# A minibinder against the C-terminal domain protein of condensin subunit 1

The target was a condensin complex subunit 1 C-terminal domain-containing protein from the fish group Percomorphaceae, possibly just one domain of it. The site was a largely helical surface near the end of the chain, mixing leucines with polar and charged residues and running into a terminal loop.

Target sequence: MNEKGAQNLNEELMVKHLHTLGVVSLHCPAEVGKRTVLLVESLLTVHSDKLAECPEELPALLSLSQFKENSLPCRVKAHAVITLGKLCLQHEELVQKYLPVFARELEVGTEVAVRNNLVVIMCDLCVRYTTIVDHYIPNISACLRDNEAVIREQTLIMLTNLLQVGIVL

Starting minibinder, 73 residues: QSKKYSKAGIQILAKILQIASELLKALKASDDDDDDDDDEFKKRLKKLIKLLKEFLIKKFGKPGEKVIDRILN

The predicted pose of the binder on its target:
Amino acid sequence: MNEKGAQNLNEELMVKHLHTLGVVSLHCPAEVGKRTVLLVESLLTVHSDKLAECPEELPALLSLSQFKENSLPCRVKAHAVITLGKLCLQHEELVQKYLPVFARELEVGTEVAVRNNLVVIMCDLCVRYTTIVDHYIPNISACLRDNEAVIREQTLIMLTNLLQVGIVL
Amino acid sequence: QSKKYSKAGIQILAKILQIASELLKALKASDDDDDDDDDEFKKRLKKLIKLLKEFLIKKFGKPGEKVIDRILN
Repeated sequence: MNEKGAQNLNEELMVKHLHTLGVVSLHCPAEVGKRTVLLVESLLTVHSDKLAECPEELPALLSLSQFKENSLPCRVKAHAVITLGKLCLQHEELVQKYLPVFARELEVGTEVAVRNNLVVIMCDLCVRYTTIVDHYIPNISACLRDNEAVIREQTLIMLTNLLQVGIVL
Repeated sequence: QSKKYSKAGIQILAKILQIASELLKALKASDDDDDDDDDEFKKRLKKLIKLLKEFLIKKFGKPGEKVIDRILN
């Protein structure tokens, strides 16, 4: 097995674990601790080189201002965003912490799959935490002018759904 | 009912309406569009604009009508 084959296997394992963690966090929210949140957060905020050197040594508390460029595959980062969003659905304090970061990444993020998942997660959070997320509706609506057609279409669908269920206002 | 809605709420809906309206105008100006996906997008965009207008009128009355007139005229 060459290096490319091993790297693809690691990517698939990471995505599978992130998916499983997201499902567990929704079904069994008490089973997901602060350390799990910090691990998922670290996939988006630190260079992958540090994770490879000291995976067990995680920051006790990260102050996020934005996602950071790293060498992790885009697919892993896109799944990490979904998992973090699912964690936010169960923990209101995480919503207040991460929502400004999500909104900034919608504005300045370079990866289409990550932006697409952010639109979905922010709208899902709006259904549950309407008064908090309402302030970020303009950030979501700006995605109607995204350079990528898939983002424009996703945003249009999600905003229409929010209006149909009366969540906005 | 409309008295409970903040000034920020009407401004948010107005901004969404403005963006959607400008995008629809830009798509209509592109007459060499043969893509069926663009036709579906235009249809959904028109639906969003319709819903926004209905919400503005129902929730805000005359102020909502003024917002619609300002943005669409």

The binder began with two helices against this surface. From the first, Ile12, Ile16, Ile19 and Leu23 followed the target from Ile137 to Arg145, and Glu22 formed a salt bridge with that arginine. From the second, Phe41, Leu45, Leu48, Leu51 and Leu52 covered the target from Arg152 to Gln164. All structures and binding effects here were computed, not measured, and may be mistaken.

## The second helix and the target's leucine patch

With F41R installed, the first candidate was predicted to be an inferior binder to the starting design. Binder Phe41 had rested against target Arg152, Glu153 and Leu156, whereas arginine only grazed Glu153 and formed no salt bridge. Losing the ring's broad packing surface probably mattered, and a positive charge near target Arg152 may have added to the cost.

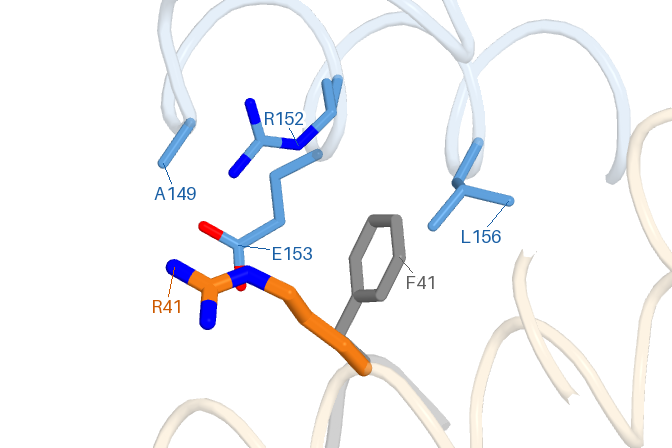
F41R beside target Ala149, Arg152, Glu153 and Leu156, with the old side chain gray, the new one orange and target residues blue. Only one of the repeated predictions is pictured each time, with dashes for its possible hydrogen bonds; some don't hold up in repeat predictions, and the text doesn't count them.

In the model, L48F appeared to leave the binder better at binding the target. Leu48, on the binder's second helix, had touched target Leu156 and Leu159; phenylalanine kept both and reached Thr160 and Leu163 too. The larger, flat side chain presumably buried more of this mostly nonpolar patch. This candidate became the current lead.

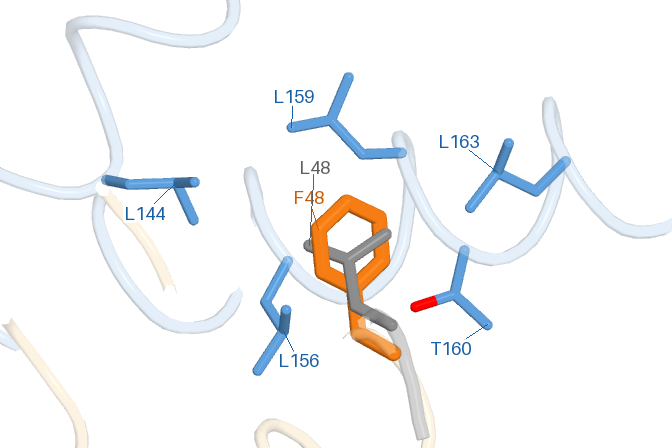
L48F among target Leu144, Leu156, Leu159, Thr160 and Leu163.

Checked in silico against that lead, F48N looked like a major downgrade. The binder could no longer be placed reliably on the target, so there were no new contacts to read. A short polar amide is a poor partner for leucines, and probably could not replace the ring's hydrophobic packing. Phe48 stayed.

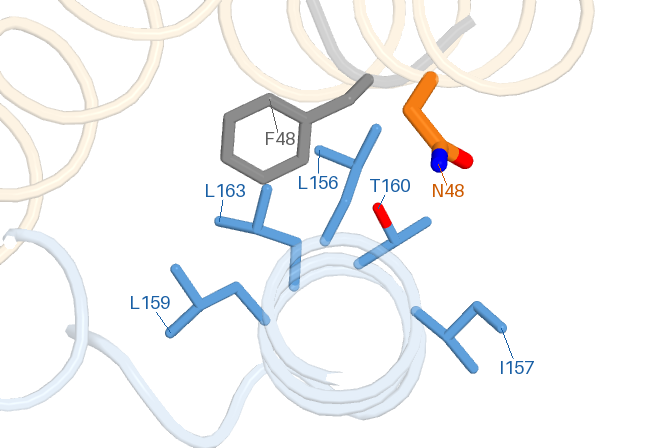
F48N with target Leu156, Ile157, Leu159, Thr160 and Leu163.

## Across the two-helix face

The candidate carrying L23Q was expected to prove an equivalent binder. Leu23, on the first helix, had only brushed target Leu144 in the current lead. Glutamine lay against Leu144 and Arg145 and hydrogen-bonded to the Leu144 backbone. Elsewhere, binder Tyr5, Lys15 and Ile16 gained contacts, while Arg44 lost its packing against target Leu156 and Ile157. The gains and losses may have cancelled, and the change was not kept.

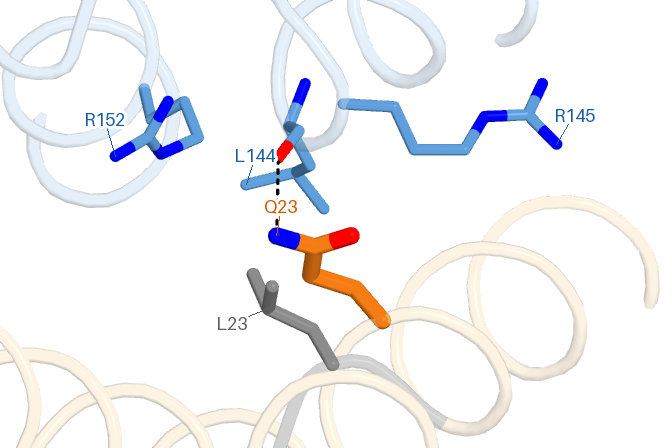
L23Q next to target Leu144, Arg145 and Arg152.

Modelled together, Y5H, L23V and F48W appeared to leave the binder far worse at binding. Binder residue 5, in a loop, traded a glancing contact with target Leu169 for equally faint ones with Thr130 and Thr131. Val23 met target Leu144 and Arg145, but the binder's Glu22 lost its salt bridge. Trp48 held target Leu156, Leu159 and Thr160 while losing Leu163. The indole may have fitted the patch poorly, though no single change could be blamed, and all three were dropped.

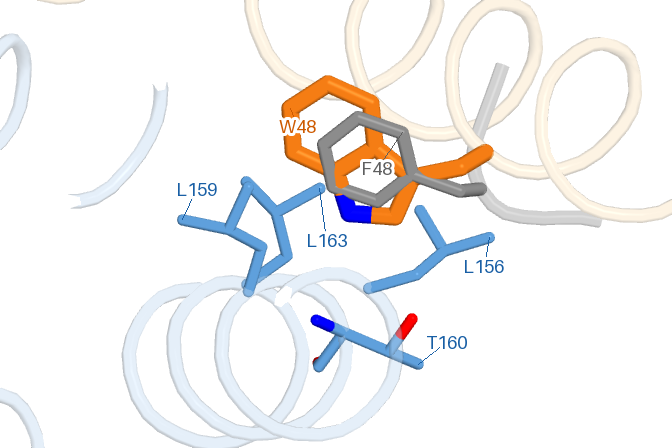
F48W against target Leu156, Leu159, Thr160 and Leu163.

By computation, G9A looked like an upgrade. Gly9, early in the binder's first helix, had made no lasting contact. The new methyl group met Leu169 in the target's terminal loop, and binder Ile12 also gained a contact there. Alanine favors a helix more than glycine does, so both packing and helix stability could have contributed. Ala9 joined Phe48 in the current lead.

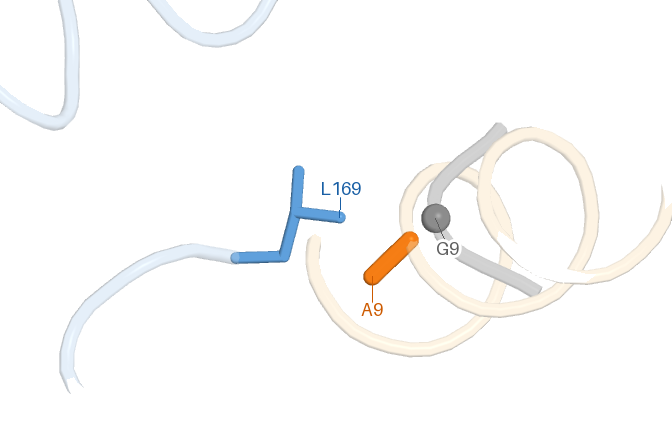
G9A beside target Leu169.

With A26E in place, the prediction was a much inferior binder. Ala26, farther along the first helix, had no stable partner, and glutamate formed a salt bridge with target Arg145. However, the binder shifted. Despite some new contacts, its Ile12, Leu13 and Ile16 came away from target Pro138, Leu169 and Ser141, respectively. In this background the rearrangement seemed to cost more than the charge pair returned, and Ala26 stayed.

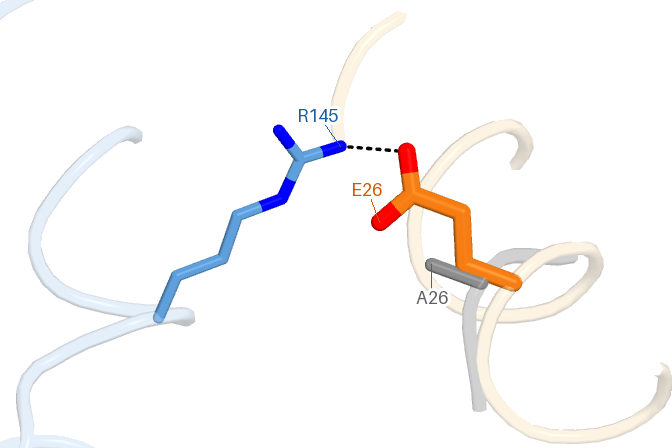
A26E and target Arg145, with the old binder laid onto the new pose.

In the model, K15N, I16M and L51M together appeared to improve binding. Asn15 lightly touched target Pro138 and Ser141, where lysine had made no consistent contact. Binder residue 16 moved from target Ser141 to Leu159, and Ile19 picked up the serine. On the second helix, Leu51 had met only target Gln164, while Met51 also reached Thr160 and Leu163. Binder Arg44 lost its salt bridge with target Glu153 and its contact with Ile157. Long, flexible methionines plausibly suited the leucine patch, but no change was tested alone. All three entered the current lead.

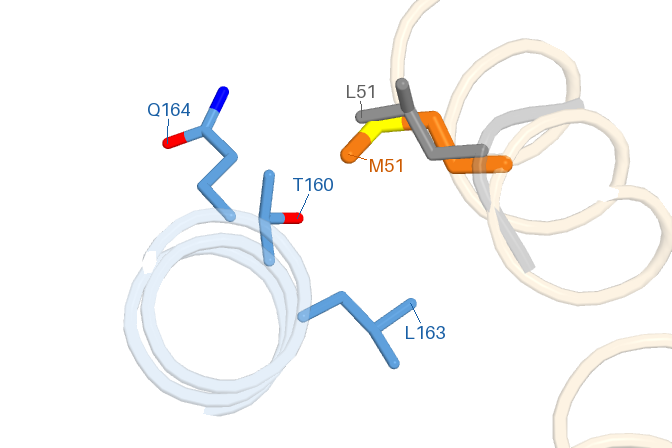
L51M with target Thr160, Leu163 and Gln164.

Checked in silico, the combination of A9K, L13Y and F48H looked like a severe downgrade, and no dependable bound arrangement emerged. Binder Ala9 and Leu13 had both leaned on target Leu169, and Phe48 had spanned the leucine patch. More polar side chains in both regions may have undermined the packing, although their separate effects were unknown. The lead was unchanged.

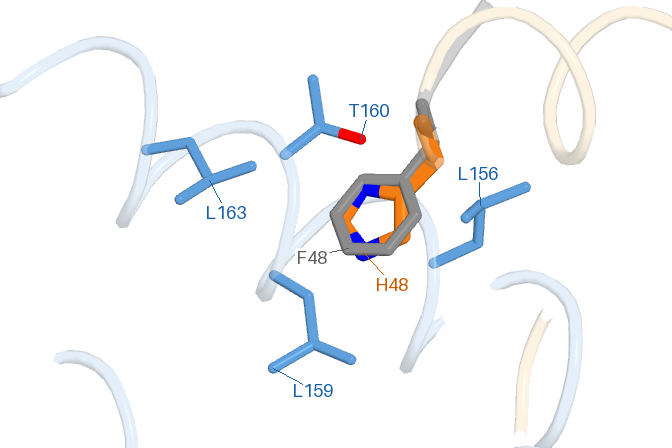
F48H with target Leu156, Leu159, Thr160 and Leu163, the variant laid onto the earlier design's pose.

## The edge near target Arg145

With L23A installed, the candidate was predicted to be an inferior binder. Leu23 had contacted target Leu144, whereas alanine met Arg145. Binder Asn15 settled against target Pro138, but Leu13 lost target Leu169. Since glutamine had been tolerated here in an earlier lead, enough length to reach Leu144 may have mattered more than hydrophobicity. Leu23 was retained.

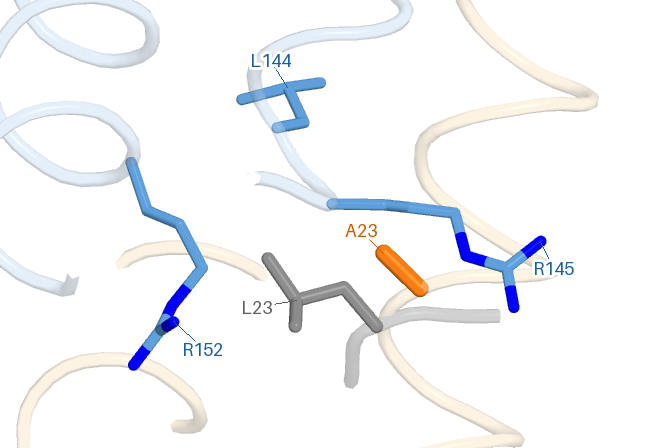
L23A near target Leu144, Arg145 and Arg152.

As modelled, L27R appeared to leave the binder worse at binding. Leu27, on the first helix, had no regular contact with the target, and arginine brought a positive charge close to target Arg152. Repulsion was the simplest interpretation, and the change was discarded.

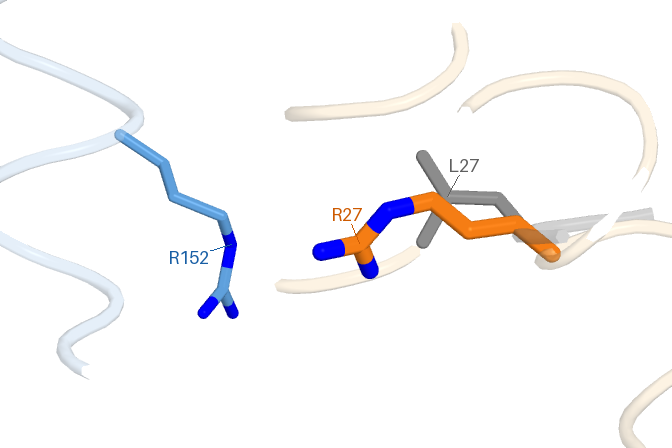
L27R and target Arg152.

On calculation, I19S looked like a large downgrade. Ile19, in the middle of the binder's first helix, had stretched across target Ser141, Leu144 and Arg145, and serine retained only Leu144. Even polar residues offer carbon atoms to pack against, and a small hydroxyl side chain probably left that surface poorly covered. Ile19 stayed.

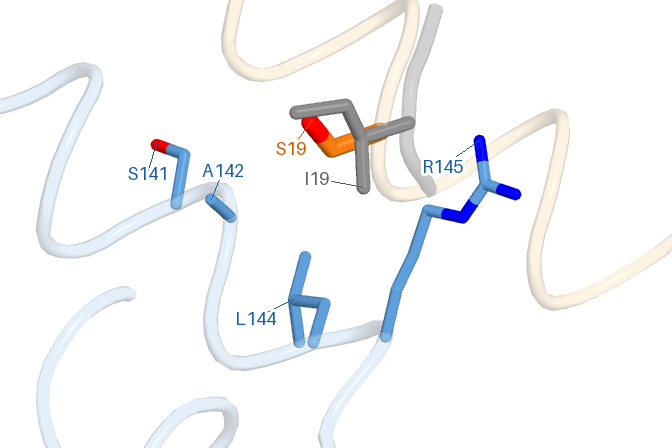
I19S among target Ser141, Ala142, Leu144 and Arg145.

With A26E installed again, now on the lead containing Asn15, Met16 and Met51, the prediction was an equivalent binder. Glu26 again paired with target Arg145, this time without a shift in pose, while binder Glu22 lost its bridge to the same arginine. One salt bridge apparently replaced another, and the change was not kept. The contrast with its earlier result suggested that its effect depended on the rest of the interface.

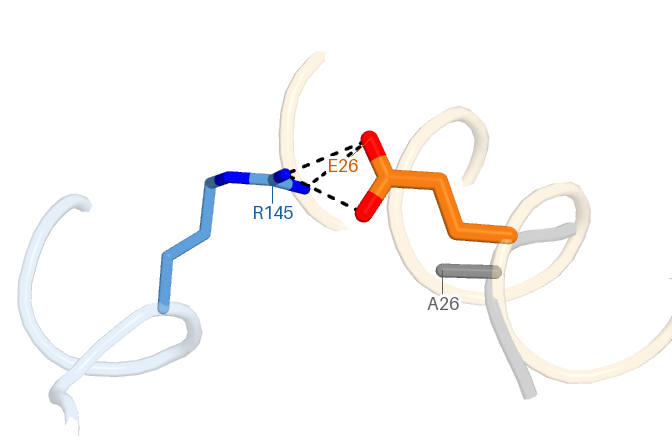
A26E beside target Arg145.

## The rim near target His135

In the model, A8R appeared to leave the binder no better or worse at binding. Ala8, near the start of the first helix, had no persistent contact, while arginine lay against target His135 and hydrogen-bonded to it. Such a bond may barely repay the cost of displacing water and ordering a long side chain. The lead kept Ala8.

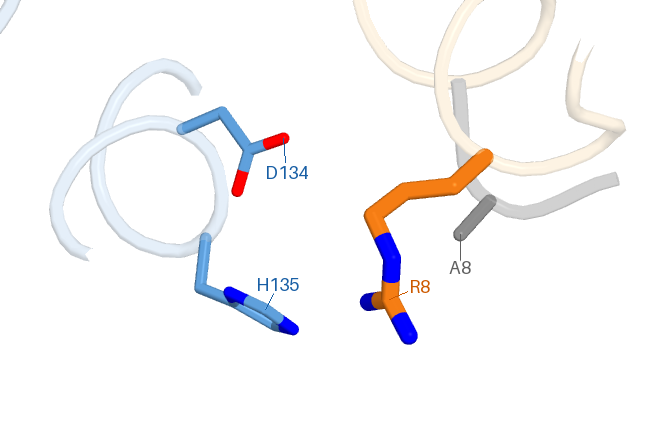
A8R with target Asp134 and His135.

Checked together in silico, A8R, A26E and K59H looked like a wash. Where the alanines had lacked partners, Arg8 bonded to target His135 and formed a salt bridge with Asp134, and Glu26 paired with target Arg145. On the second helix, Lys59 had skimmed target Val168, whereas His59 rested on Leu169. Binder Ala9 and Leu13 switched from target Leu169 to Val168, and binder Phe55 met target Gly166. The contacts did not explain why these additions brought no net gain, and none of the changes was carried forward.

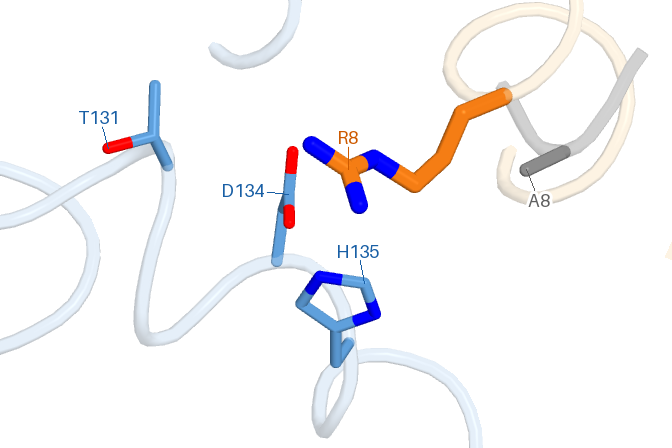
A8R near target Thr131, Asp134 and His135.

## The patch from target Leu156 to Leu163

With F48T installed, the candidate was predicted to be a far inferior binder. Threonine made only faint contact with target Leu156 and Thr160, losing Leu159 and Leu163. The pose shifted, bringing binder Leu13 and Met16 onto target Leu163 while the binder's Ile19, Glu22 and Leu23 each lost an interaction. The short, branched side chain probably left a space that the binder moved to fill. The lead stood.

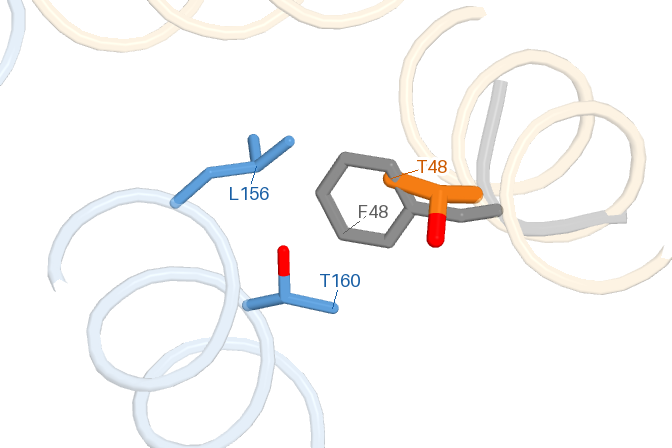
F48T with target Leu156 and Thr160, the old binder laid onto the new pose.

As modelled, F48M appeared to leave the binder far worse at binding. Methionine kept target Leu156 and Thr160 but gave up Leu159 and Leu163. The binder shifted again, gaining some contacts while its Ala9 and Leu13 left target Leu169 and its Ile12 left target Ile137. Hydrophobicity alone seemed insufficient here, which pointed to the size and rigid shape of the phenyl ring. Phe48 was kept.

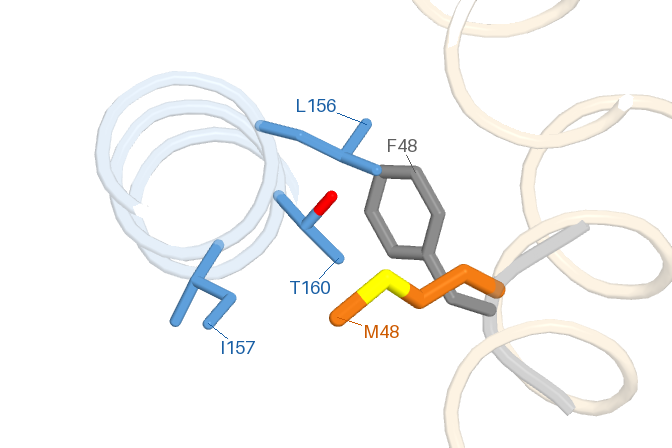
F48M with target Leu156, Ile157 and Thr160, the old binder laid onto the new pose.

## The whole interface

The best design carried G9A, K15N, I16M, L48F and L51M. It was predicted to be a far better binder than the starting design, with a confidently modelled interface.

Final sequence: QSKKYSKAAIQILANMLQIASELLKALKASDDDDDDDDDEFKKRLKKFIKMLKEFLIKKFGKPGEKVIDRILN

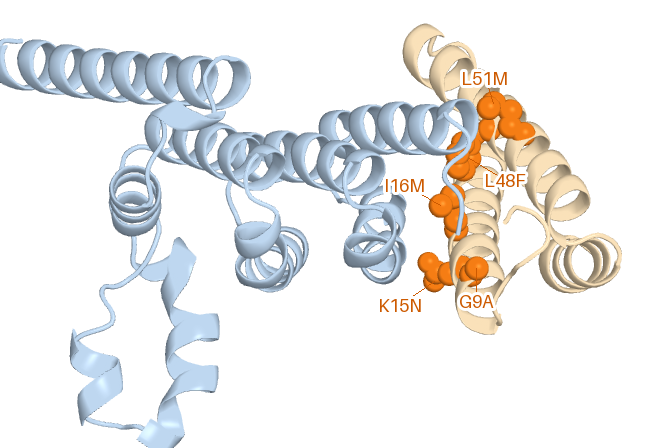
The final complex, with the target pale blue, the binder pale orange and side chains that differ from the start as orange spheres.

The predictions favored close hydrophobic coverage of target Leu156, Leu159, Thr160 and Leu163, centered on phenylalanine at binder position 48. Leucine did less well there, and asparagine, threonine and methionine did far worse; tryptophan and histidine appeared only in combinations that fared badly. Binder Phe41, Leu45, Leu52 and Phe55 completed that face, along with Met16 and Met51, which were favored as a group with Asn15.

On the first helix, the predictions favored alanine over glycine at position 9, joining Leu13 against target Leu169, while binder Ile12 covered target Ile137 and Pro138. They also favored a substantial nonpolar side chain at position 19 and one long enough to reach target Leu144 at position 23. Binder Glu22 already paired with target Arg145, and extra salt bridges or hydrogen bonds around the rim brought no predicted benefit. The changes to avoid were those that shrank the side chains at binder positions 19, 23 or 48, or placed arginine at 27 or 41, near target Arg152.